Changing a minibinder against a YwqK family antitoxin

The target is the toxin-antitoxin system YwqK family antitoxin from Hahella sp. KA22.

Target sequence: MRKGSAMSQIDESLLEFNDDDLLVFEGKPYTGETFLNYAGGNIKRAMSYDNGLPSGCCKEWYESGQLKREWLAVRSQGASEEKQYYENGVTLSIRLTEHNIETSYEKYNESGELVEQRKLEANSPMAKVLERMRNVHA

Starting binder: MTVKEYIQMLLESPNESVRILGFAYLLLEEGEISEEELREVERSTADERMARRIRRKIERLRRQ

Here is the predicted structure of the unmutated complex.
């Protein structure tokens, strides 16, 4: 049996967001993990925060206990992936981001067929922004 | 403070959403995107409160 981490985990319902949209505990921006449960007691959401902003592995579950959503929350540049799932475990969507800008999005139906696709267009205003951000951080 | 000076502050922000808007305003100043294209970037930004604060600050600075 694996023992839990020494890091604190706090029920999200005990925390508040301040006027700057930072998660606050006891008057200070929170660093650590949180959980939120459904009314029936099953886990709904697990988040990681750094100074009040999501940072790290984050997950959400259906009340059945099946994984609903998982993503890596990043505070800075870097590629990130978000996956969402139907309750039967079939992939619902995959979203890729870079510098918090969506670079691609795919959505599937419950039969696993692609039903929606978006890609960042090379000459769009957001693509021009991304190019400038890449050049500063390259 | 000028608009250009404020944009430079946005580009140096540790907050990536702020930097996105800062680069969008920089592109506008350079003539690379239009006002309409800038509004597309603002609408795509997840942090609407921040986008409104930045736009209001830019507008105030332009009126000086």
């Amino acid at each position: 049996m694996r023992k839990g981490s020494a890091m604190s985990q706090i029920d999200e319902s005990l925390l508040e967001f301040n006027d700057d949209d930072l998660l606050v505990f006891e008057g200070k921006p929170y660093t650590g993990e949180t959980f939120l449960n459904y009314a029936g007691g099953n886990i709904k959401r697990a988040m990681s925060y750094d100074n009040g902003l999501p940072s790290g592995c984050c997950k959400e579950w259906y009340e059945s206990g099946q994984l609903k959503r998982e993503w890596l929350a990043v505070r800075s540049q870097g590629a990130s992936e978000e996956k969402q799932y139907y309750e039967n475990g079939v992939t619902l969507s995959i979203r890729l981001t870079e510098h918090n800008i969506e670079t691609s999005y795919e959505k599937y139906n419950e039969s696993g067929e692609l039903v929606e696709q978006r890609k960042l267009e090379a000459n769009s205003p957001m693509a021009k922004v991304l190019e400038r951000m890449r050049n500063v951080h390259a | 403070m000028t608009v250009k000076e404020y944009i430079q502050m946005l580009l140096e922000s540790p907050n990536e959403s702020v930097r996105i808007l800062g680069f969008a305003y920089l592109l506008l100043e350079e003539g690379e995107i239009s006002e309409e294209e800038l509004r597309e970037v603002e609408r795509s930004t997840a942090d609407e409160r921040m986008a409104r604060r930045i736009r209001r600050k830019i507008e105030r600075l332009r009126r000086q």

All structures and binding outcomes here are computer predictions, not measurements.

Q: How does the starting binder respond to F23L, L27V and V41L?

A: This mutant ranks far lower. Originally, F23 and L27 in helix 2 together cover target K128, V129, R132, M133 and V136, while V41 in helix 3 meets target P125 and M126. Smaller helix 2 side chains may cover too little, but the mutant cannot be placed reliably.

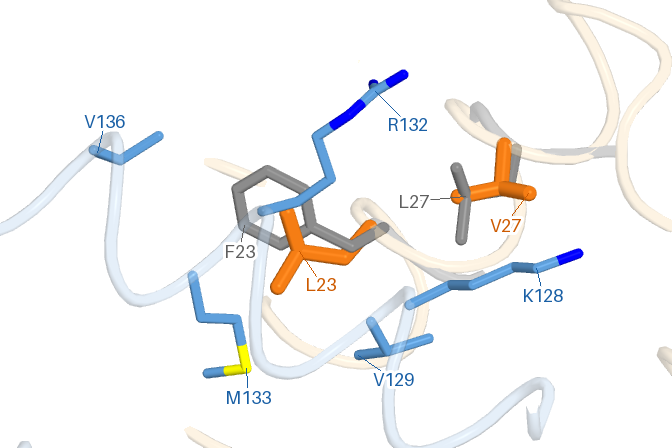
F23L and L27V on the earlier pose near target V129, R132 and M133, with old side chains gray, new ones orange and target residues blue. The close-ups each come from a single predicted structure, whose polar contacts are dashed; the description keeps to bonds found in a majority of the models.

Q: What about I20M with E30R?

A: A weaker binder is expected. In helix 2, M20 keeps isoleucine's contacts with target I101, V129 and M133 but loses N100. R30 replaces a salt bridge to target R132 with a likely repulsion between positive charges.

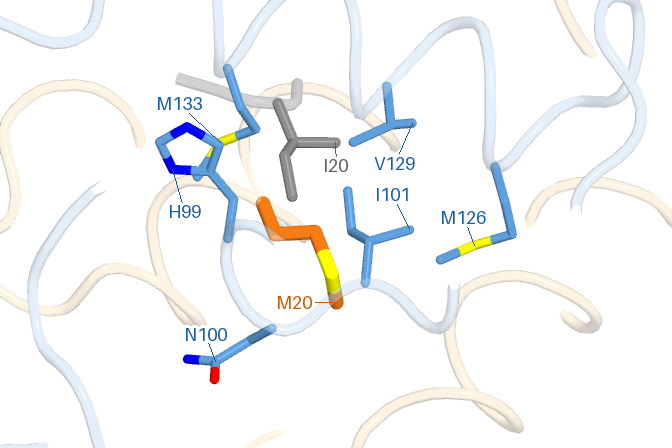
I20M among target N100, I101, V129 and M133.

Q: What do S17D and S44A do?

A: The mutant ranks higher and becomes the current lead. S17 in helix 2 has no lasting partner, whereas D17 hydrogen-bonds to target N100. That bond may explain the gain, although binder E16 loses its bond to target H99. A44 in helix 3 grazes target M126, just as serine does.

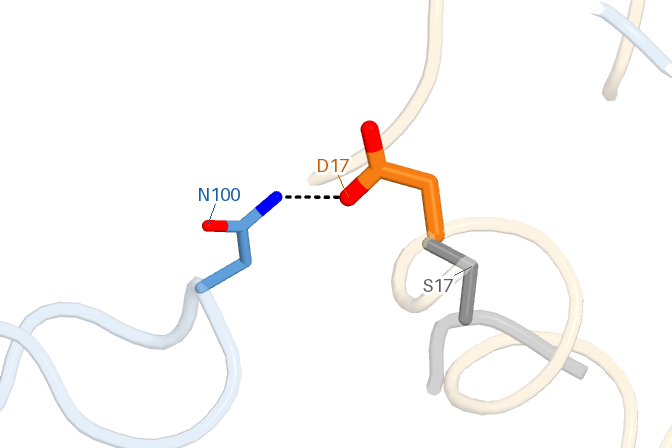
S17D beside target N100.

Q: How do R19P, I20N and L27K fare in helix 2?

A: They are predicted to be harmless, with no gain, so the current lead stays. The binder shifts: P19 gives up arginine's faint contacts, N20 trades target I101 and V129 for H99 and a hydrogen bond to N100, and K27 brings positive charge near target R132. Binder E30 loses its salt bridge, but new contacts with target D21 may compensate.

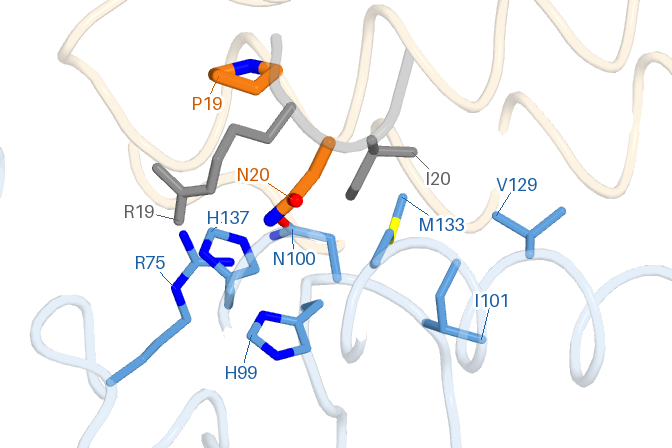
I20N and R19P near target H99, N100 and M133.

Q: What comes of N15R and R19E?

A: The ranking hardly moves, and neither is kept. Loop residue 15 loses its light touch on target D20, D21 and L53. E19 lies against target M133 and hydrogen-bonds to H137, perhaps offsetting the loss of binder D17's bond to target N100.

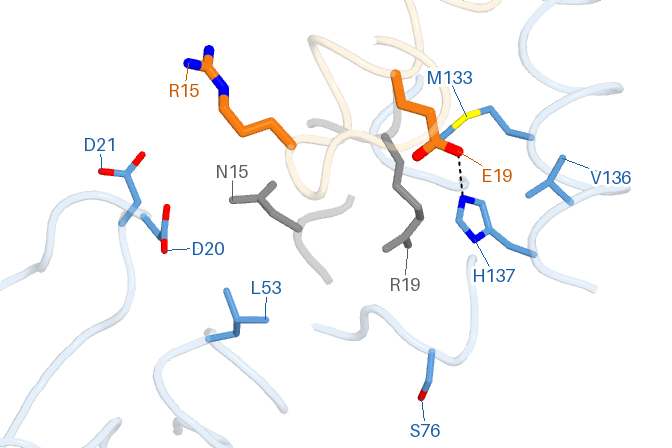
R19E and N15R with target D21, L53, M133 and H137.

Q: Suppose the binder takes E30K, I33F and A44M?

A: It is expected to bind much more weakly, and the model finds no dependable placement. K30 removes the acid that pairs with target R132, while F33 and M44 add bulk where the current lead meets target P125 and M126. Repulsion and crowding are both plausible.

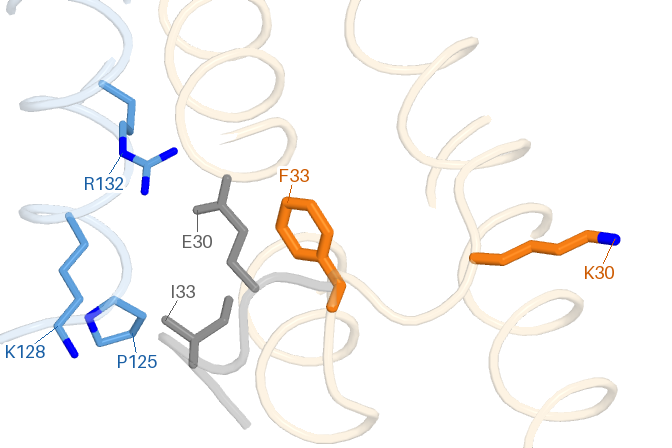
I33F and E30K on the earlier pose, with target P125, K128 and R132.

Q: And R19K, E30H and R53E?

A: This mutant ranks level with the current lead, which stays. K19 settles against target M133, H30 only brushes target R132, and E53 in helix 4 loses arginine's hydrogen bond to the backbone of target D19. The salt bridge at binder position 30 seems dispensable here.

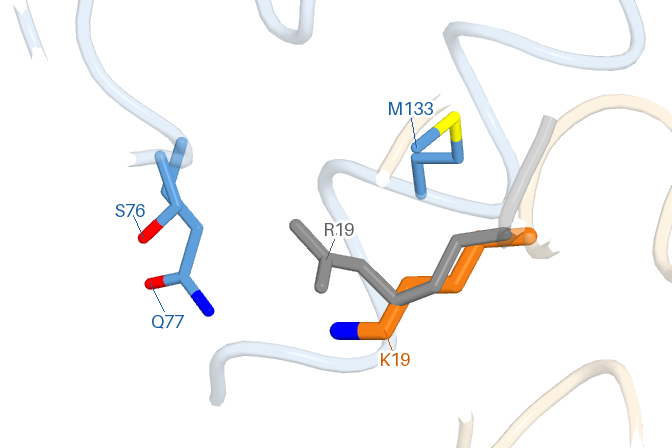
R19K near target S76, Q77 and M133.

Q: What happens with R19F, F23W and E37L?

A: The set is predicted to be very harmful. It puts large rings at two helix 2 positions near target M133 and removes the helix 3 glutamate resting on target P125. Without a trustworthy model of the complex, the cause stays open.

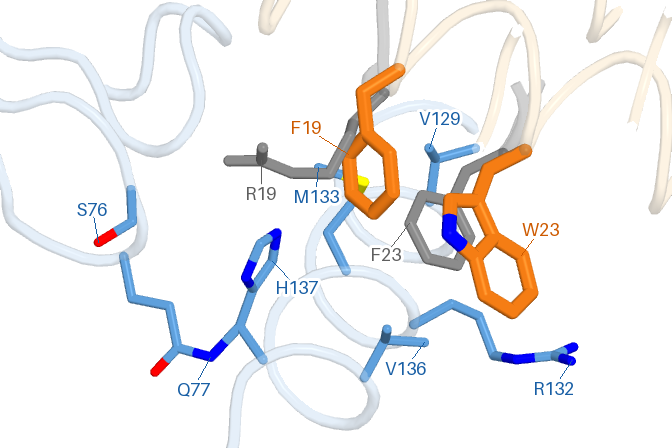
F23W and R19F near target R132, M133 and V136.

Q: Where do I20V and R49A leave the binder?

A: Predicted binding is about the same, and both are dropped. The smaller V20 holds target I101 and M133 but no longer reaches N100 or V129. Binder E16 regains its bond to target H99, possibly making up the difference. Position 49 in helix 4 has no consistent partner in either model.

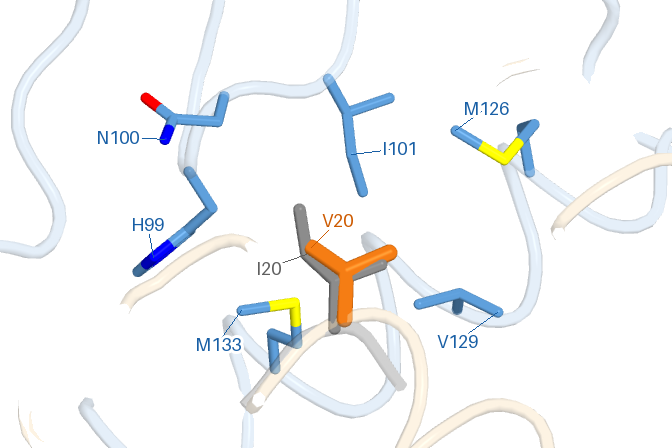
I20V among target N100, I101, V129 and M133.

Q: What is the effect of F23Y, L26Q and M50I?

A: A stronger binder is expected, and this becomes the current lead. Y23 preserves the ring's contacts with target R132, M133 and V136. In the same helix, Q26 turns leucine's glancing contact with target R132 into a hydrogen bond, a plausible source of the gain. I50 in helix 4 loses a faint contact with target D21.

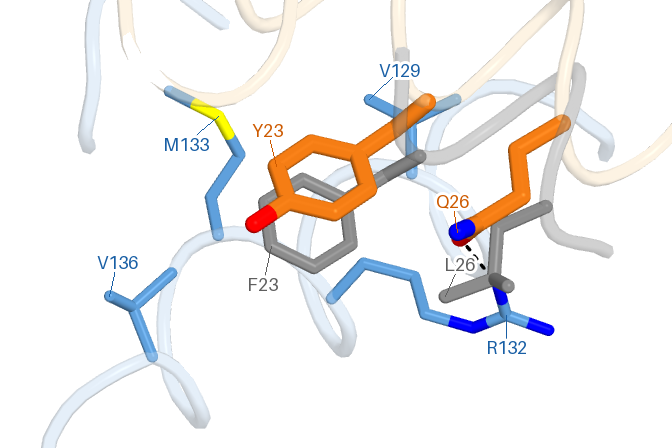
F23Y and L26Q with target V129, R132, M133 and V136.

Q: How does the current lead take V18L, R19G and E37I?

A: The mutant ranks much lower and has no reliable placement. In the current lead, V18, R19 and E37 rest against target D21, M133 and P125, respectively. All are disturbed at once, so none can be singled out.

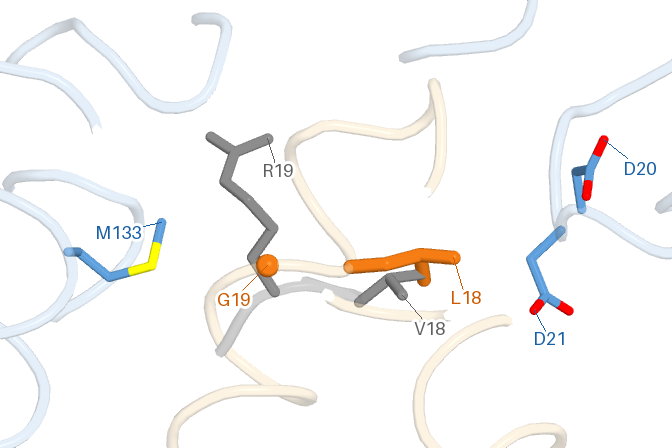
V18L and R19G near target D20, D21 and M133.

Q: What follows from E16H, D17Q and V41Y?

A: Predicted binding weakens sharply. H16, in helix 2, hydrogen-bonds to the backbone of target R75 instead of to H99, and Q17 loses aspartate's bond to target N100. Y41 keeps target M126 but loses P125. The new bond seems a poor substitute for what is lost.

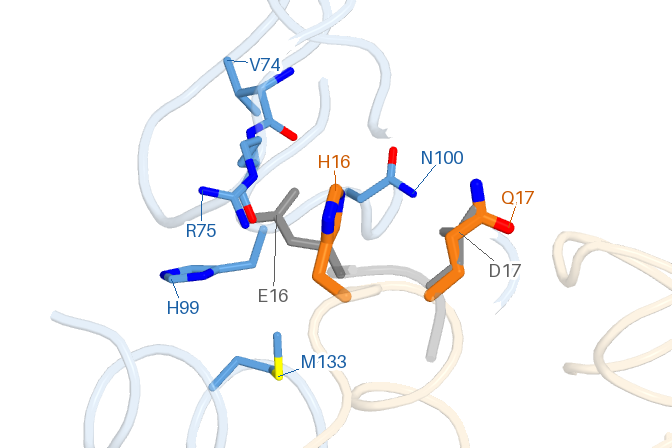
E16H and D17Q near target R75, H99 and N100.

Q: What about two tryptophans, I20W and Y23W?

A: The pair is predicted to be harmful. W20 exchanges target N100 for M126, and W23 meets the same residues as tyrosine. Binder Q26 loses its bond to target R132, and L27 loses touch with it too, suggesting that the bigger rings disturb their neighbors' fit.

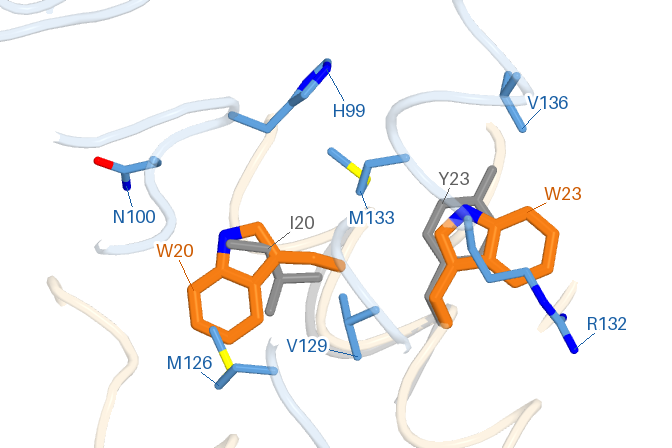
I20W and Y23W near target M126, V129, R132 and M133.

Q: How do I20H, E32D and I33L turn out?

A: They rank far below the current lead, with no convincing bound arrangement. H20 puts a polar ring where isoleucine meets target I101, V129 and M133. The loop changes affect E32, whose backbone bonds to target K128, and I33, which leans on target P125. Polarity alone is a doubtful explanation, since the earlier I20N mutant holds its rank.

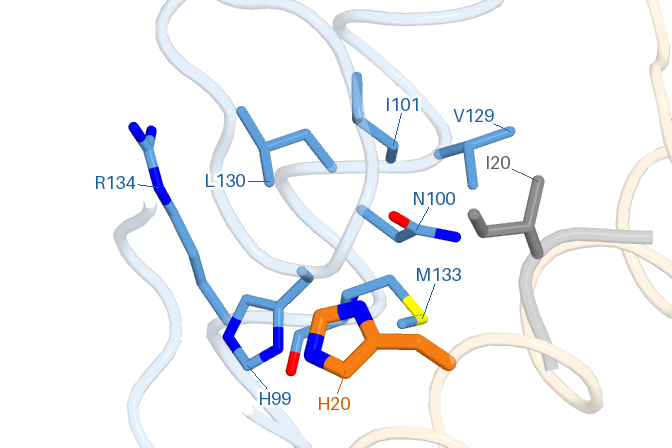
I20H on the earlier pose, near target I101, V129 and M133.

Q: What do M9K, V41I and D47T bring?

A: Together they are predicted to be helpful, giving a new current lead. I41 keeps valine's contacts with target P125 and M126, and its extra carbon may fill that hydrophobic spot better. Loop residue T47 gives up aspartate's contact with target F17, while position 9 in helix 1 stays clear of the target. The contacts do not reveal which change matters.

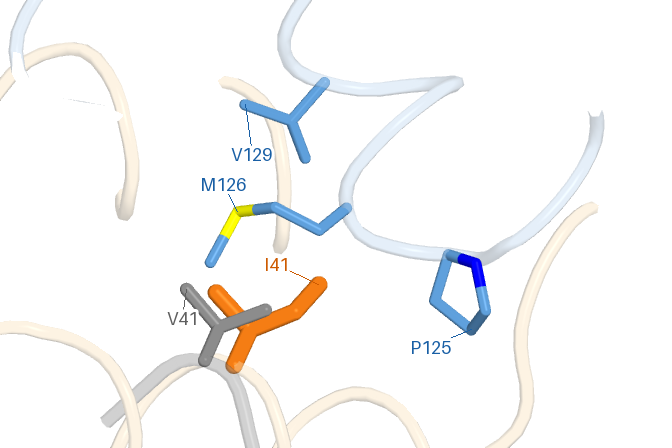
V41I beside target P125, M126 and V129.

Q: What if the changes are E16R, A24W and E37L?

A: The mutant is expected to be a far weaker binder. R16 loses glutamate's hold on target H99, N100 and M133, and only skims R75 and S76. W24 in helix 2 presses against target V129 and M133, L37 adds target M126 to P125, and the binder moves. The added hydrophobic contact apparently cannot make up for the disruption.

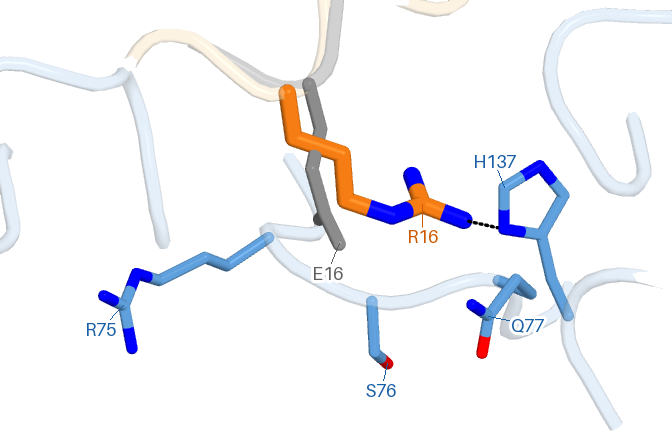
E16R near target R75, S76 and Q77, with the old binder laid onto the new pose.

Q: How do E30Q and A44V compare with the current lead?

A: They rank about equally with it and are not kept. Q30 replaces the salt bridge to target R132 with a hydrogen bond, so a neutral partner appears adequate. V44, like alanine, only grazes target M126.

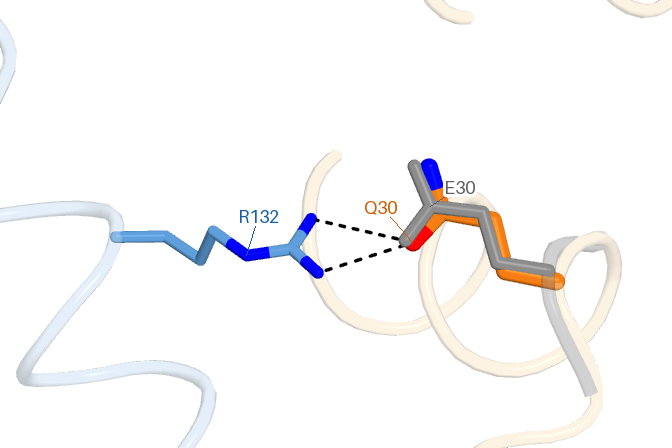
E30Q beside target R132.

Q: What results from R19F, E40Q and A44V?

A: The ranking falls steeply. F19 lies against target M133 as arginine does, Q40 in helix 3 loses a faint contact with target P125, and V44 sits more firmly against target M126. Binder P14 loses target L53, while E16 gains a bond to the backbone of target S76. These modest differences do not explain so large a drop.

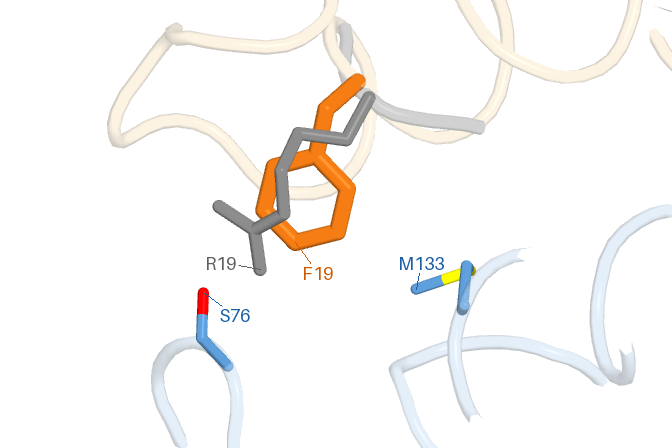
R19F near target S76 and M133.

Q: What is the outcome of N15D, Y23L and Q26I?

A: Much weaker binding is predicted. D15 still meets target L53 but loses asparagine's bond to the backbone of target D21, perhaps because aspartate's side chain cannot donate one. L23 keeps target R132 and M133 and adds V129, while I26 cannot hydrogen-bond to target R132. The lost bonds may contribute, as may the missing ring.

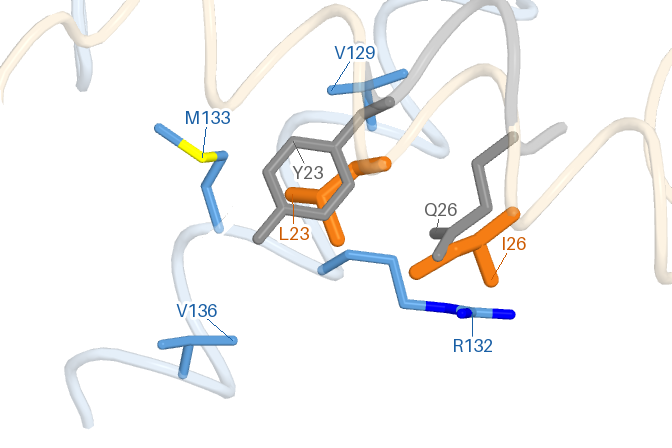
Y23L and Q26I with target V129, R132, M133 and V136.

The best design overall carries M9K, S17D, F23Y, L26Q, V41I, S44A, D47T and M50I. It ranks far higher than the start, and its interface is predicted with confidence.

Final binder: MTVKEYIQKLLESPNEDVRILGYAYQLLEEGEISEEELREIERATATERIARRIRRKIERLRRQ

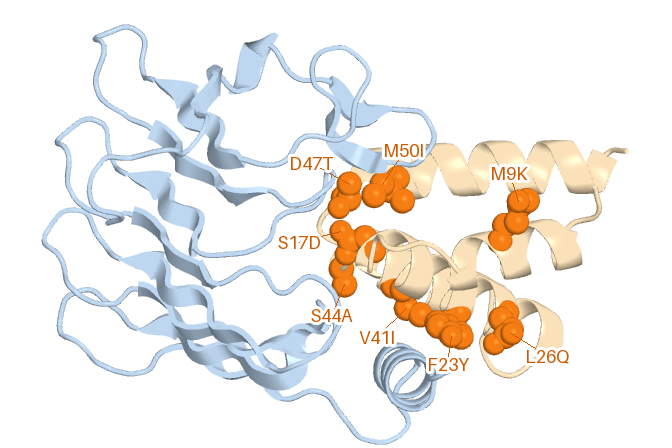
The final complex, with the target pale blue, the binder pale orange and changed side chains as orange spheres.

What does this target want? Because the changes come in groups, each preference is an inference. The predictions favor a hydrophobic face on binder helix 2, with I20, an aromatic Y23 and L27 covering target I101, V129, M133 and the stalk of R132. Next to it, binder I33, E37 and a compact hydrophobic I41 meet target P125, with I41 also reaching M126.

Around that core, the predictions favor polar partners: binder E16 for target H99, D17 for N100, Q26 for R132, and N15 for the backbone of D21. Binder position 30 can be acidic or neutral and polar. In the final model, binder R49 and R53 form salt bridges with target D21, although mutants lacking either one rank no lower.

The predictions argue against a positive charge at binder position 30, tryptophan at 20 or 23, leucine at 23, and phenylalanine at 19, a position that otherwise accepts several side chains. Every mutant that replaces E16, I33 or E37 also ranks far lower, so these are best left in place.